Researcher: The site on this anti-sigma factor antagonist from Actinomycetota mixes greasy helical side chains with charged and polar ones. How does an antibody Fv bury the former while satisfying the latter?

Target: MKRACDANITLVTADKHLRIDLRTEQDRVVLALHGELDLVGAPLLQSEIESAPVEAAPLIVLDLEDLQFIDSSGLRVILSTHERARERGQGFALTRGSHQVQRLLSIAGVSGHLQILGSPDELLAPGQKG

Starting Fv: VH: QVQLVQSGAEVKKPGASVKVSCKASGYTSSEDFDSWVRQAPGQGLEWMGVIIGSDITNYAQKLQGRVTMTTDTSTSTAYMELRSLRSDDTAVYYCARDSLYGIDVWGQGTTVTVSS VL: DIQMTQSPSSLSASVGDRVTITCRASEDIGNYLSWYQQKPGKAPKLLIYAASTLETGVPSRFSGSGSGTDFTLTISSLQPEDFATYYCQQVFNGWTFGQGTKLEIK

Folding the sequences together gives this model.
Amino acid sequence: MKRACDANITLVTADKHLRIDLRTEQDRVVLALHGELDLVGAPLLQSEIESAPVEAAPLIVLDLEDLQFIDSSGLRVILSTHERARERGQGFALTRGSHQVQRLLSIAGVSGHLQILGSPDELLAPGQKG
Amino acid sequence: QVQLVQSGAEVKKPGASVKVSCKASGYTSSEDFDSWVRQAPGQGLEWMGVIIGSDITNYAQKLQGRVTMTTDTSTSTAYMELRSLRSDDTAVYYCARDSLYGIDVWGQGTTVTVSS
Amino acid sequence: DIQMTQSPSSLSASVGDRVTITCRASEDIGNYLSWYQQKPGKAPKLLIYAASTLETGVPSRFSGSGSGTDFTLTISSLQPEDFATYYCQQVFNGWTFGQGTKLEIK
């Protein structure tokens, strides 16, 4: 049973390749990614990014802790989400993810521009802080 | 294992453009990144840029506006075009297959000589 | 751009020597640092990535250490095939190589 007024509405995208757990809170939306963010998974994330809860949130957090794989398709969604959030005045942050995820962001030359959190619930510092 | 085979040496005049190709042969992965590195005679390595997938690029700041990197996935070929050539663009140009662990596969190099 | 400064620029050593080469970044790059070996007329070869992780097939006499701004490549007992030029590369942002260290036989 859903409670439409609750901040803890959880939506699960059921796909064995990528699963997205969406959690809505008063100050943020958290999308926890499980599995592979690639050519198949990227459209699923893009769809969740465009959903009403995400568009309404003051801060979007992608929780990459359980992400097992990412490629250029996944990177493209992350980068487009960052740009869209900036244009809309939303905050955007990631959790650190695996070494492979961190390296992909470094290769793309954007790791110094993204807010990286130690956990999805960490308070976001003003401006771009390490 | 992947082998990278580059196009042959080129001699160009200042102001011209050069386009170097890099064909992957053997076992390939569409998930790899294509980096380009050059080395002027007697000098060190200079990173030029990377293309991730077919359209996400990160170019060295000094080359921004003069360089274009592209890929053709149907032929497993990467391309680097450098425009408005100067004599100090004379170098050996390497393509490299960049992995999440660093640049671990390199092409044989393509010598580009820019002289009047 | 992040500047990468190697020390020394050149070095003479004998087979069996312990050799250290340093690399300093102009800003904190975490562990996003690779080391390469290049022999004349050949493409570079990756030795170490993530500052300290040895690439597959690289002899264990090679090791890397450091984080932040100061990094070291060590060859514990120099072999004849190790005479080459060594480069560090930051892969944090804007990607740059150090100027190289030429290791020559004494």

Modeller: Every structure and outcome here is a model's prediction, with no experiment behind it. Binder residues carry HC or LC, for heavy or light chain; all others are the target's. Numbering is sequential along each chain.

Researcher: Is the LC Val91→Tyr mutant a stronger binder?

Modeller: Yes, it is predicted to be stronger, and becomes the working design. In CDR-L3, valine only grazes Arg103, Ser106 and Ile107. Tyrosine lies against His99 and Arg103 and hydrogen-bonds to His99, while its backbone bonds to Gln102 and Ser106. The long, polar-tipped ring probably fills space that valine cannot.

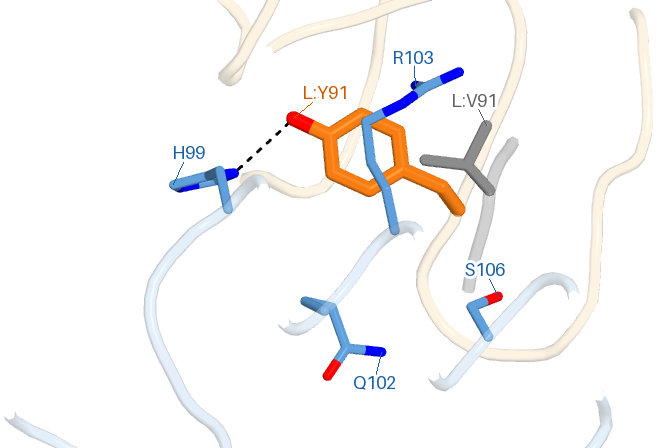
LC Val91→Tyr near target His99, Gln102, Arg103 and Ser106, with the old binder laid onto the new pose, the old side chain gray, the new orange and the target blue. Throughout, dashed lines are the polar contacts of just the one model drawn; some don't hold up in repeat predictions, and the text doesn't count them.

Researcher: Briefly: HC Glu31→Asp and binding?

Modeller: No appreciable predicted effect, so glutamate stays. This CDR-H1 replacement trades a hydrogen bond to Ser72 for contact with Asp71, but either acid leaves a negative charge beside that aspartate.

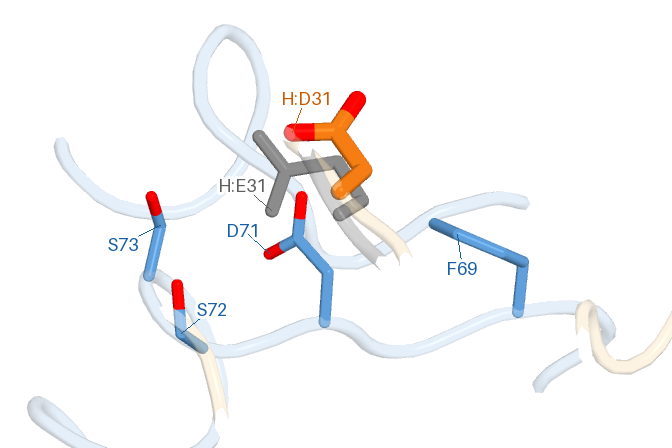
HC Glu31→Asp near target Phe69, Asp71, Ser72 and Ser73.

Researcher: Is HC Asp98→Asn with LC Ser34→Ala better, worse or the same as the working design?

Modeller: Worse, by prediction. The CDR-H3 aspartate forms a salt bridge with Arg103, which neutral asparagine merely brushes. The CDR-L1 serine's faint contact with Arg103 also goes, and the pose shifts. The lost charge is the likely cause, though it is not isolated.

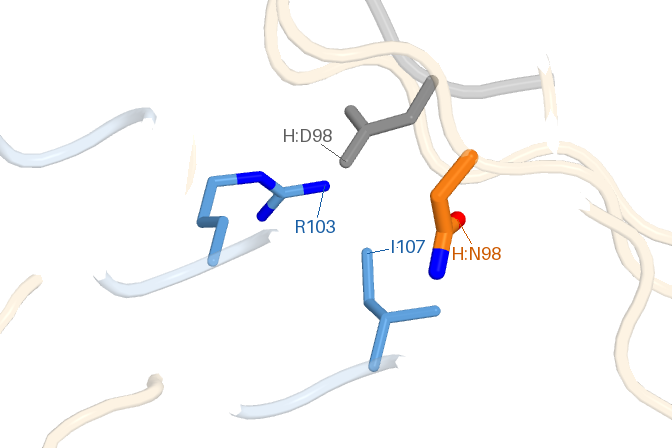
HC Asp98→Asn near target Arg103 and Ile107.

Researcher: Does LC Tyr91→Leu make a better or a worse binder?

Modeller: A worse binder, as modelled. Leucine still meets Arg103, but the hydrogen bonds to His99, Gln102 and Ser106 disappear and the pose moves. Hydrophobic bulk alone seems insufficient.

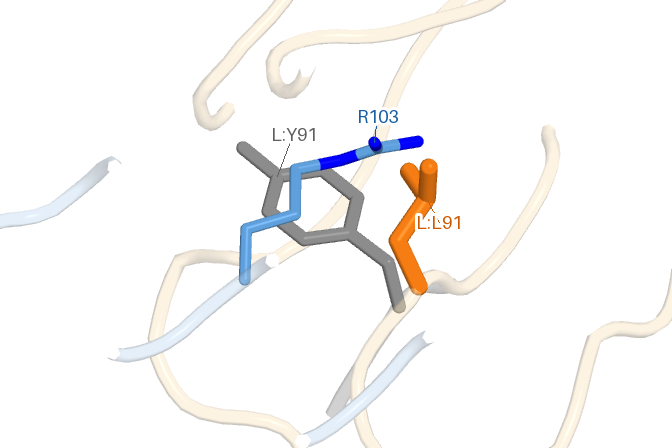
LC Tyr91→Leu near target Arg103, with the old binder laid onto the new pose.

Researcher: True or false: LC Tyr91→Asn would favor binding.

Modeller: False; it is predicted to disfavor binding. Asparagine hydrogen-bonds to Ser106 but gives up His99, Gln102 and Arg103. In the shifted pose, HC Asn58 also loses its bond to the Ile107 backbone. Polarity apparently cannot substitute for the ring's reach.

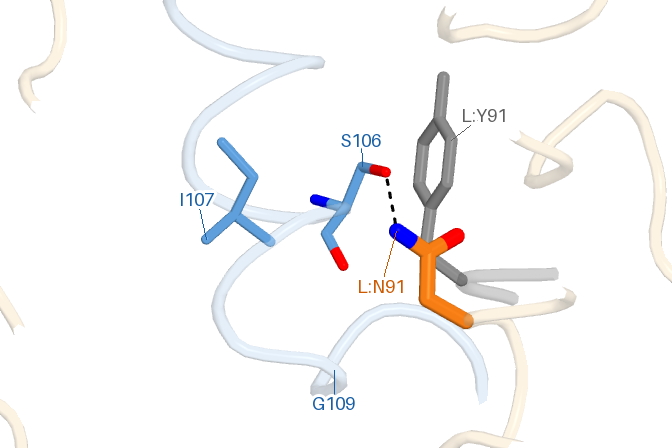
LC Tyr91→Asn near target Ser106, Ile107 and Gly109, with the old binder laid onto the new pose.

Researcher: Is binding gained or reduced with LC Gln89→Trp plus LC Asn93→Leu?

Modeller: Greatly reduced, in the prediction. Both sit in CDR-L3. Leucine loses asparagine's contact with Ser111, while tryptophan, like glutamine, hardly reaches Arg103. Heavy-chain contacts with Leu104 and Ile107 change too. Added bulk may distort the loop, but neither replacement can be singled out.

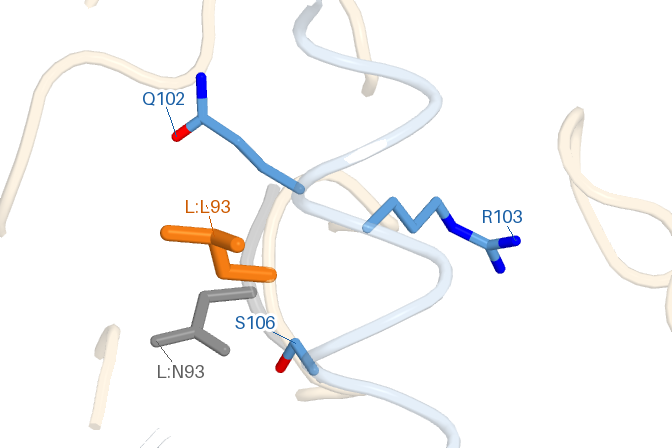
LC Asn93→Leu with target Gln102, Arg103 and Ser106, the old binder laid onto the new pose.

Researcher: Is the mutant with HC Asp55→Pro and HC Gly102→Asp a stronger binder?

Modeller: No, it is predicted to be far weaker. Proline in CDR-H2 touches Arg76 but cannot keep aspartate's salt bridge to it. In CDR-H3, glycine skims Arg103, whereas the new aspartate finds no lasting target partner. Both the lost bridge and altered backbone freedom could contribute.

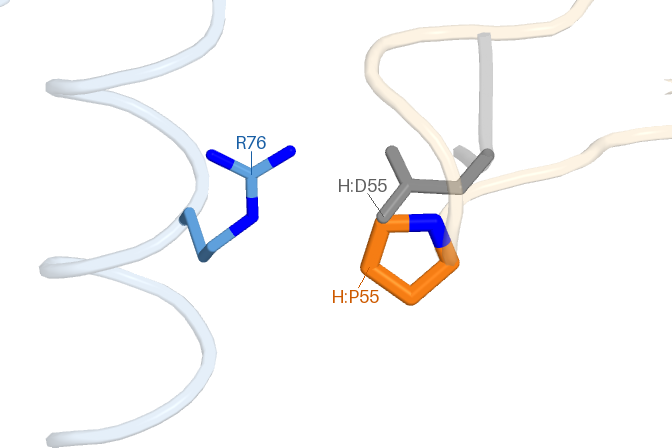
HC Asp55→Pro near target Arg76.

Researcher: Briefly: LC Asn31→Asp with LC Phe92→Tyr, and binding?

Modeller: Essentially no computed effect, so the pair is not kept. In CDR-L1, aspartate preserves asparagine's hydrogen bond to His99. In CDR-L3, tyrosine retains the packing against Arg96 and the backbone bonds to Arg96 and Gln102. It adds a hydrogen bond to Arg96, without evident net benefit in this pairing.

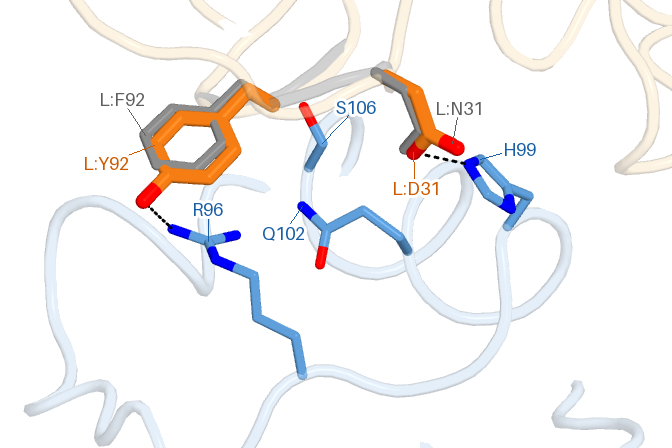
LC Phe92→Tyr and LC Asn31→Asp near target Arg96, His99, Gln102 and Ser106.

Researcher: Is HC Ile103→Glu with LC Phe92→Tyr better, worse or the same?

Modeller: Better, as predicted, and both join the working design. Tyrosine again adds its bond to Arg96. In CDR-H3, isoleucine grazes the target's Arg103, while glutamate makes no stable target contact. Nearby, however, HC Leu100 gains contact with Leu104, and HC Tyr101 with Phe69 and Gln100. Glutamate may help by repositioning the loop, but neither replacement appears alone.

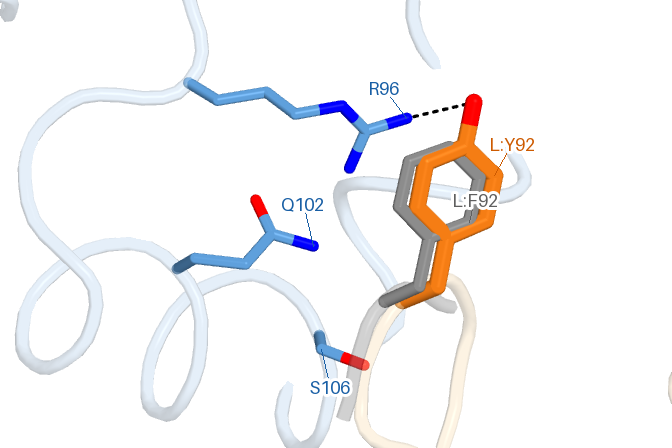
LC Phe92→Tyr near target Arg96, Gln102 and Ser106.

Researcher: On this background, does LC Tyr91→Leu make a better or a worse binder?

Modeller: A much worse binder, as modelled. Leucine rests only against Ser106, without tyrosine's hydrogen bonds or its Arg103 contact. HC Trp47 and HC Val50 also let go of Ile107, suggesting that this tyrosine helps seat both chains.

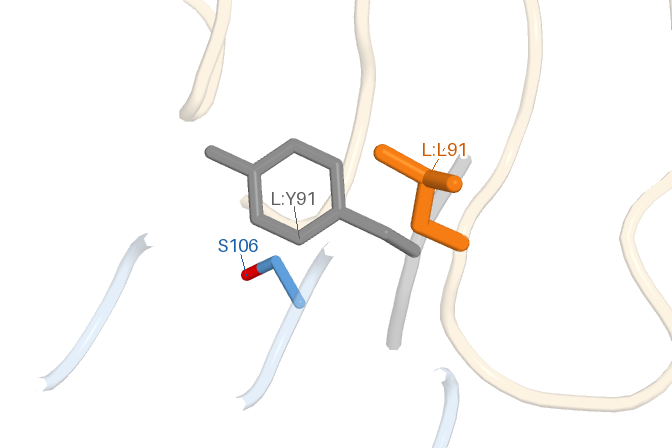
LC Tyr91→Leu near target Ser106, with the old binder laid onto the new pose.

Researcher: True or false: LC Gly30→Glu would favor binding.

Modeller: False; it is expected to disfavor binding. The CDR-L1 glycine has no persistent target contact, and glutamate gains a salt bridge with Arg96. Yet LC Tyr92 loses its backbone bond to that arginine, and LC Asn93 its contact with Ser111. The new bridge may draw Arg96 out of a better arrangement.

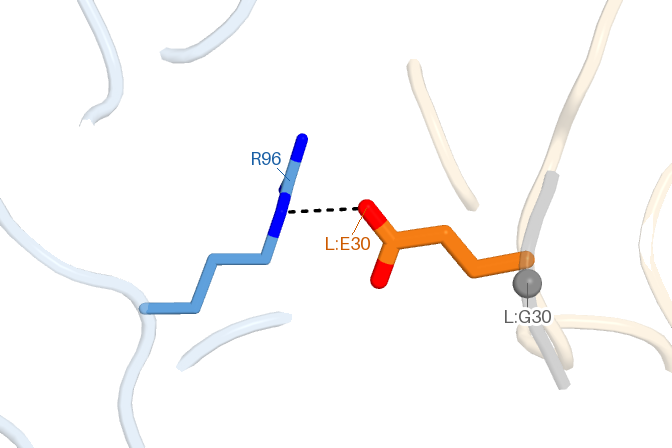
LC Gly30→Glu near target Arg96.

Researcher: Is binding gained or reduced with HC Ile56→Met plus LC Trp95→Met?

Modeller: Reduced, by prediction. In CDR-H2, methionine keeps Leu75 and Arg76 but exchanges Leu79 for Ser72. In CDR-L3, tryptophan spans Arg103, Ser106 and Ile107, whereas methionine covers only Ile107. Flexible chains may fit less snugly here, though the two effects cannot be separated.

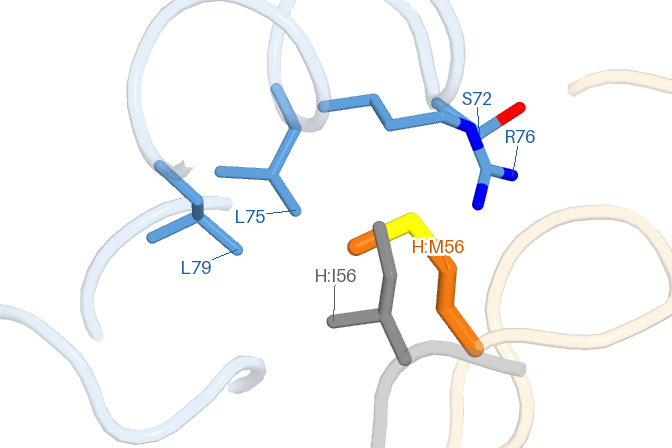
HC Ile56→Met near target Ser72, Leu75, Arg76 and Leu79.

Researcher: Is the mutant with HC Tyr101→Leu and LC Tyr92→Ser a stronger binder?

Modeller: No, it is predicted to be weaker. The CDR-H3 tyrosine lies against Phe69 and Gln100 and bonds to the Ile70 backbone; leucine scarcely reaches Gln100. Serine in CDR-L3 gives up the hold on Arg96 and the backbone bond to Gln102. Losing either ring could account for the decline.

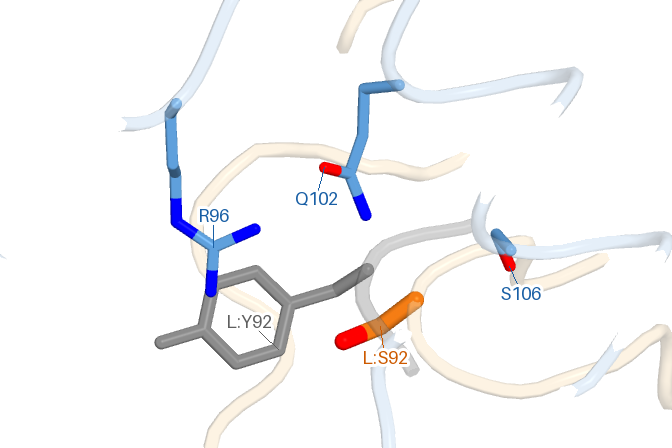
LC Tyr92→Ser near target Arg96, Gln102 and Ser106.

Researcher: Briefly: LC Gly94→Gln and binding?

Modeller: It impairs predicted binding. This CDR-L3 glycine bonds through its backbone to both the backbone and side chain of Ser106. Glutamine keeps only the backbone-to-backbone bond, perhaps because the loop's geometry suits a residue without a side chain.

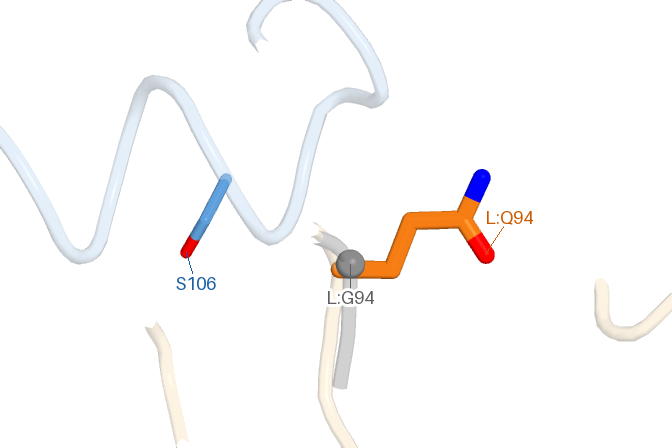
LC Gly94→Gln near target Ser106.

Researcher: Is HC Phe33→Ile with HC Gly53→Phe better, worse or the same?

Modeller: Far worse, as computed. In CDR-H1, isoleucine keeps Leu104 but loses Ile107. In CDR-H2, where glycine only brushes Ser72, phenylalanine presses against Asp71, Ser72 and Leu104. HC Ile52 leaves Ser72 and Leu75 for Ile107, and HC Ile56 loses Leu79. The new ring may displace its neighbours, although the removed ring could matter as much.

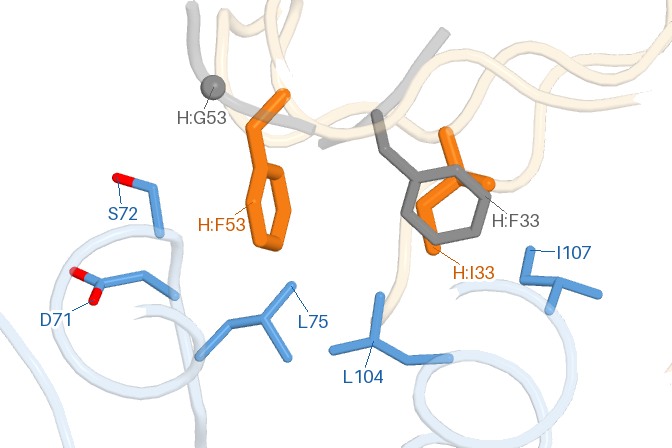
HC Gly53→Phe and HC Phe33→Ile near target Asp71, Ser72, Leu75, Leu104 and Ile107.

Researcher: Which design is best overall?

Modeller: The one carrying LC Val91→Tyr, LC Phe92→Tyr and HC Ile103→Glu. It is predicted to bind far better than the start, with moderate confidence in the modelled interface.

Final Fv: VH: QVQLVQSGAEVKKPGASVKVSCKASGYTSSEDFDSWVRQAPGQGLEWMGVIIGSDITNYAQKLQGRVTMTTDTSTSTAYMELRSLRSDDTAVYYCARDSLYGEDVWGQGTTVTVSS VL: DIQMTQSPSSLSASVGDRVTITCRASEDIGNYLSWYQQKPGKAPKLLIYAASTLETGVPSRFSGSGSGTDFTLTISSLQPEDFATYYCQQYYNGWTFGQGTKLEIK

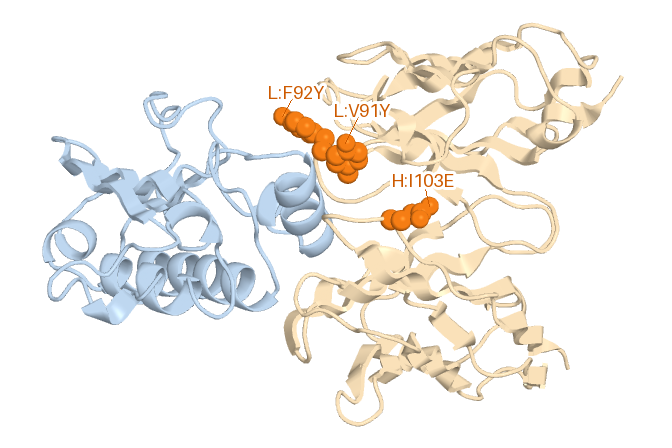
The whole final complex, target pale blue and binder pale orange, with side chains that differ from the start as orange spheres.

Researcher: What does this target want from a binder?

Modeller: The predictions favor hydrophobic cover over Leu75, Leu79, Leu104 and Ile107, supplied chiefly by HC Phe33, HC Ile52, HC Ile56 and LC Trp95. They also favor acids facing two arginines: HC Asp55 at Arg76 and HC Asp98 at Arg103.

Around that core, they favor tyrosines that both pack and hydrogen-bond. LC Tyr91 at His99 is the clearest case. Support for LC Tyr92, HC Tyr101 and HC Glu103, like that for the core and its acids, rests on paired replacements and modelled contacts.

They favor keeping the glycines at LC 30 and LC 94, and probably HC 53. They argue against shrinking the interface aromatics, removing those acids, or adding bulk or charge whose new contact displaces existing ones.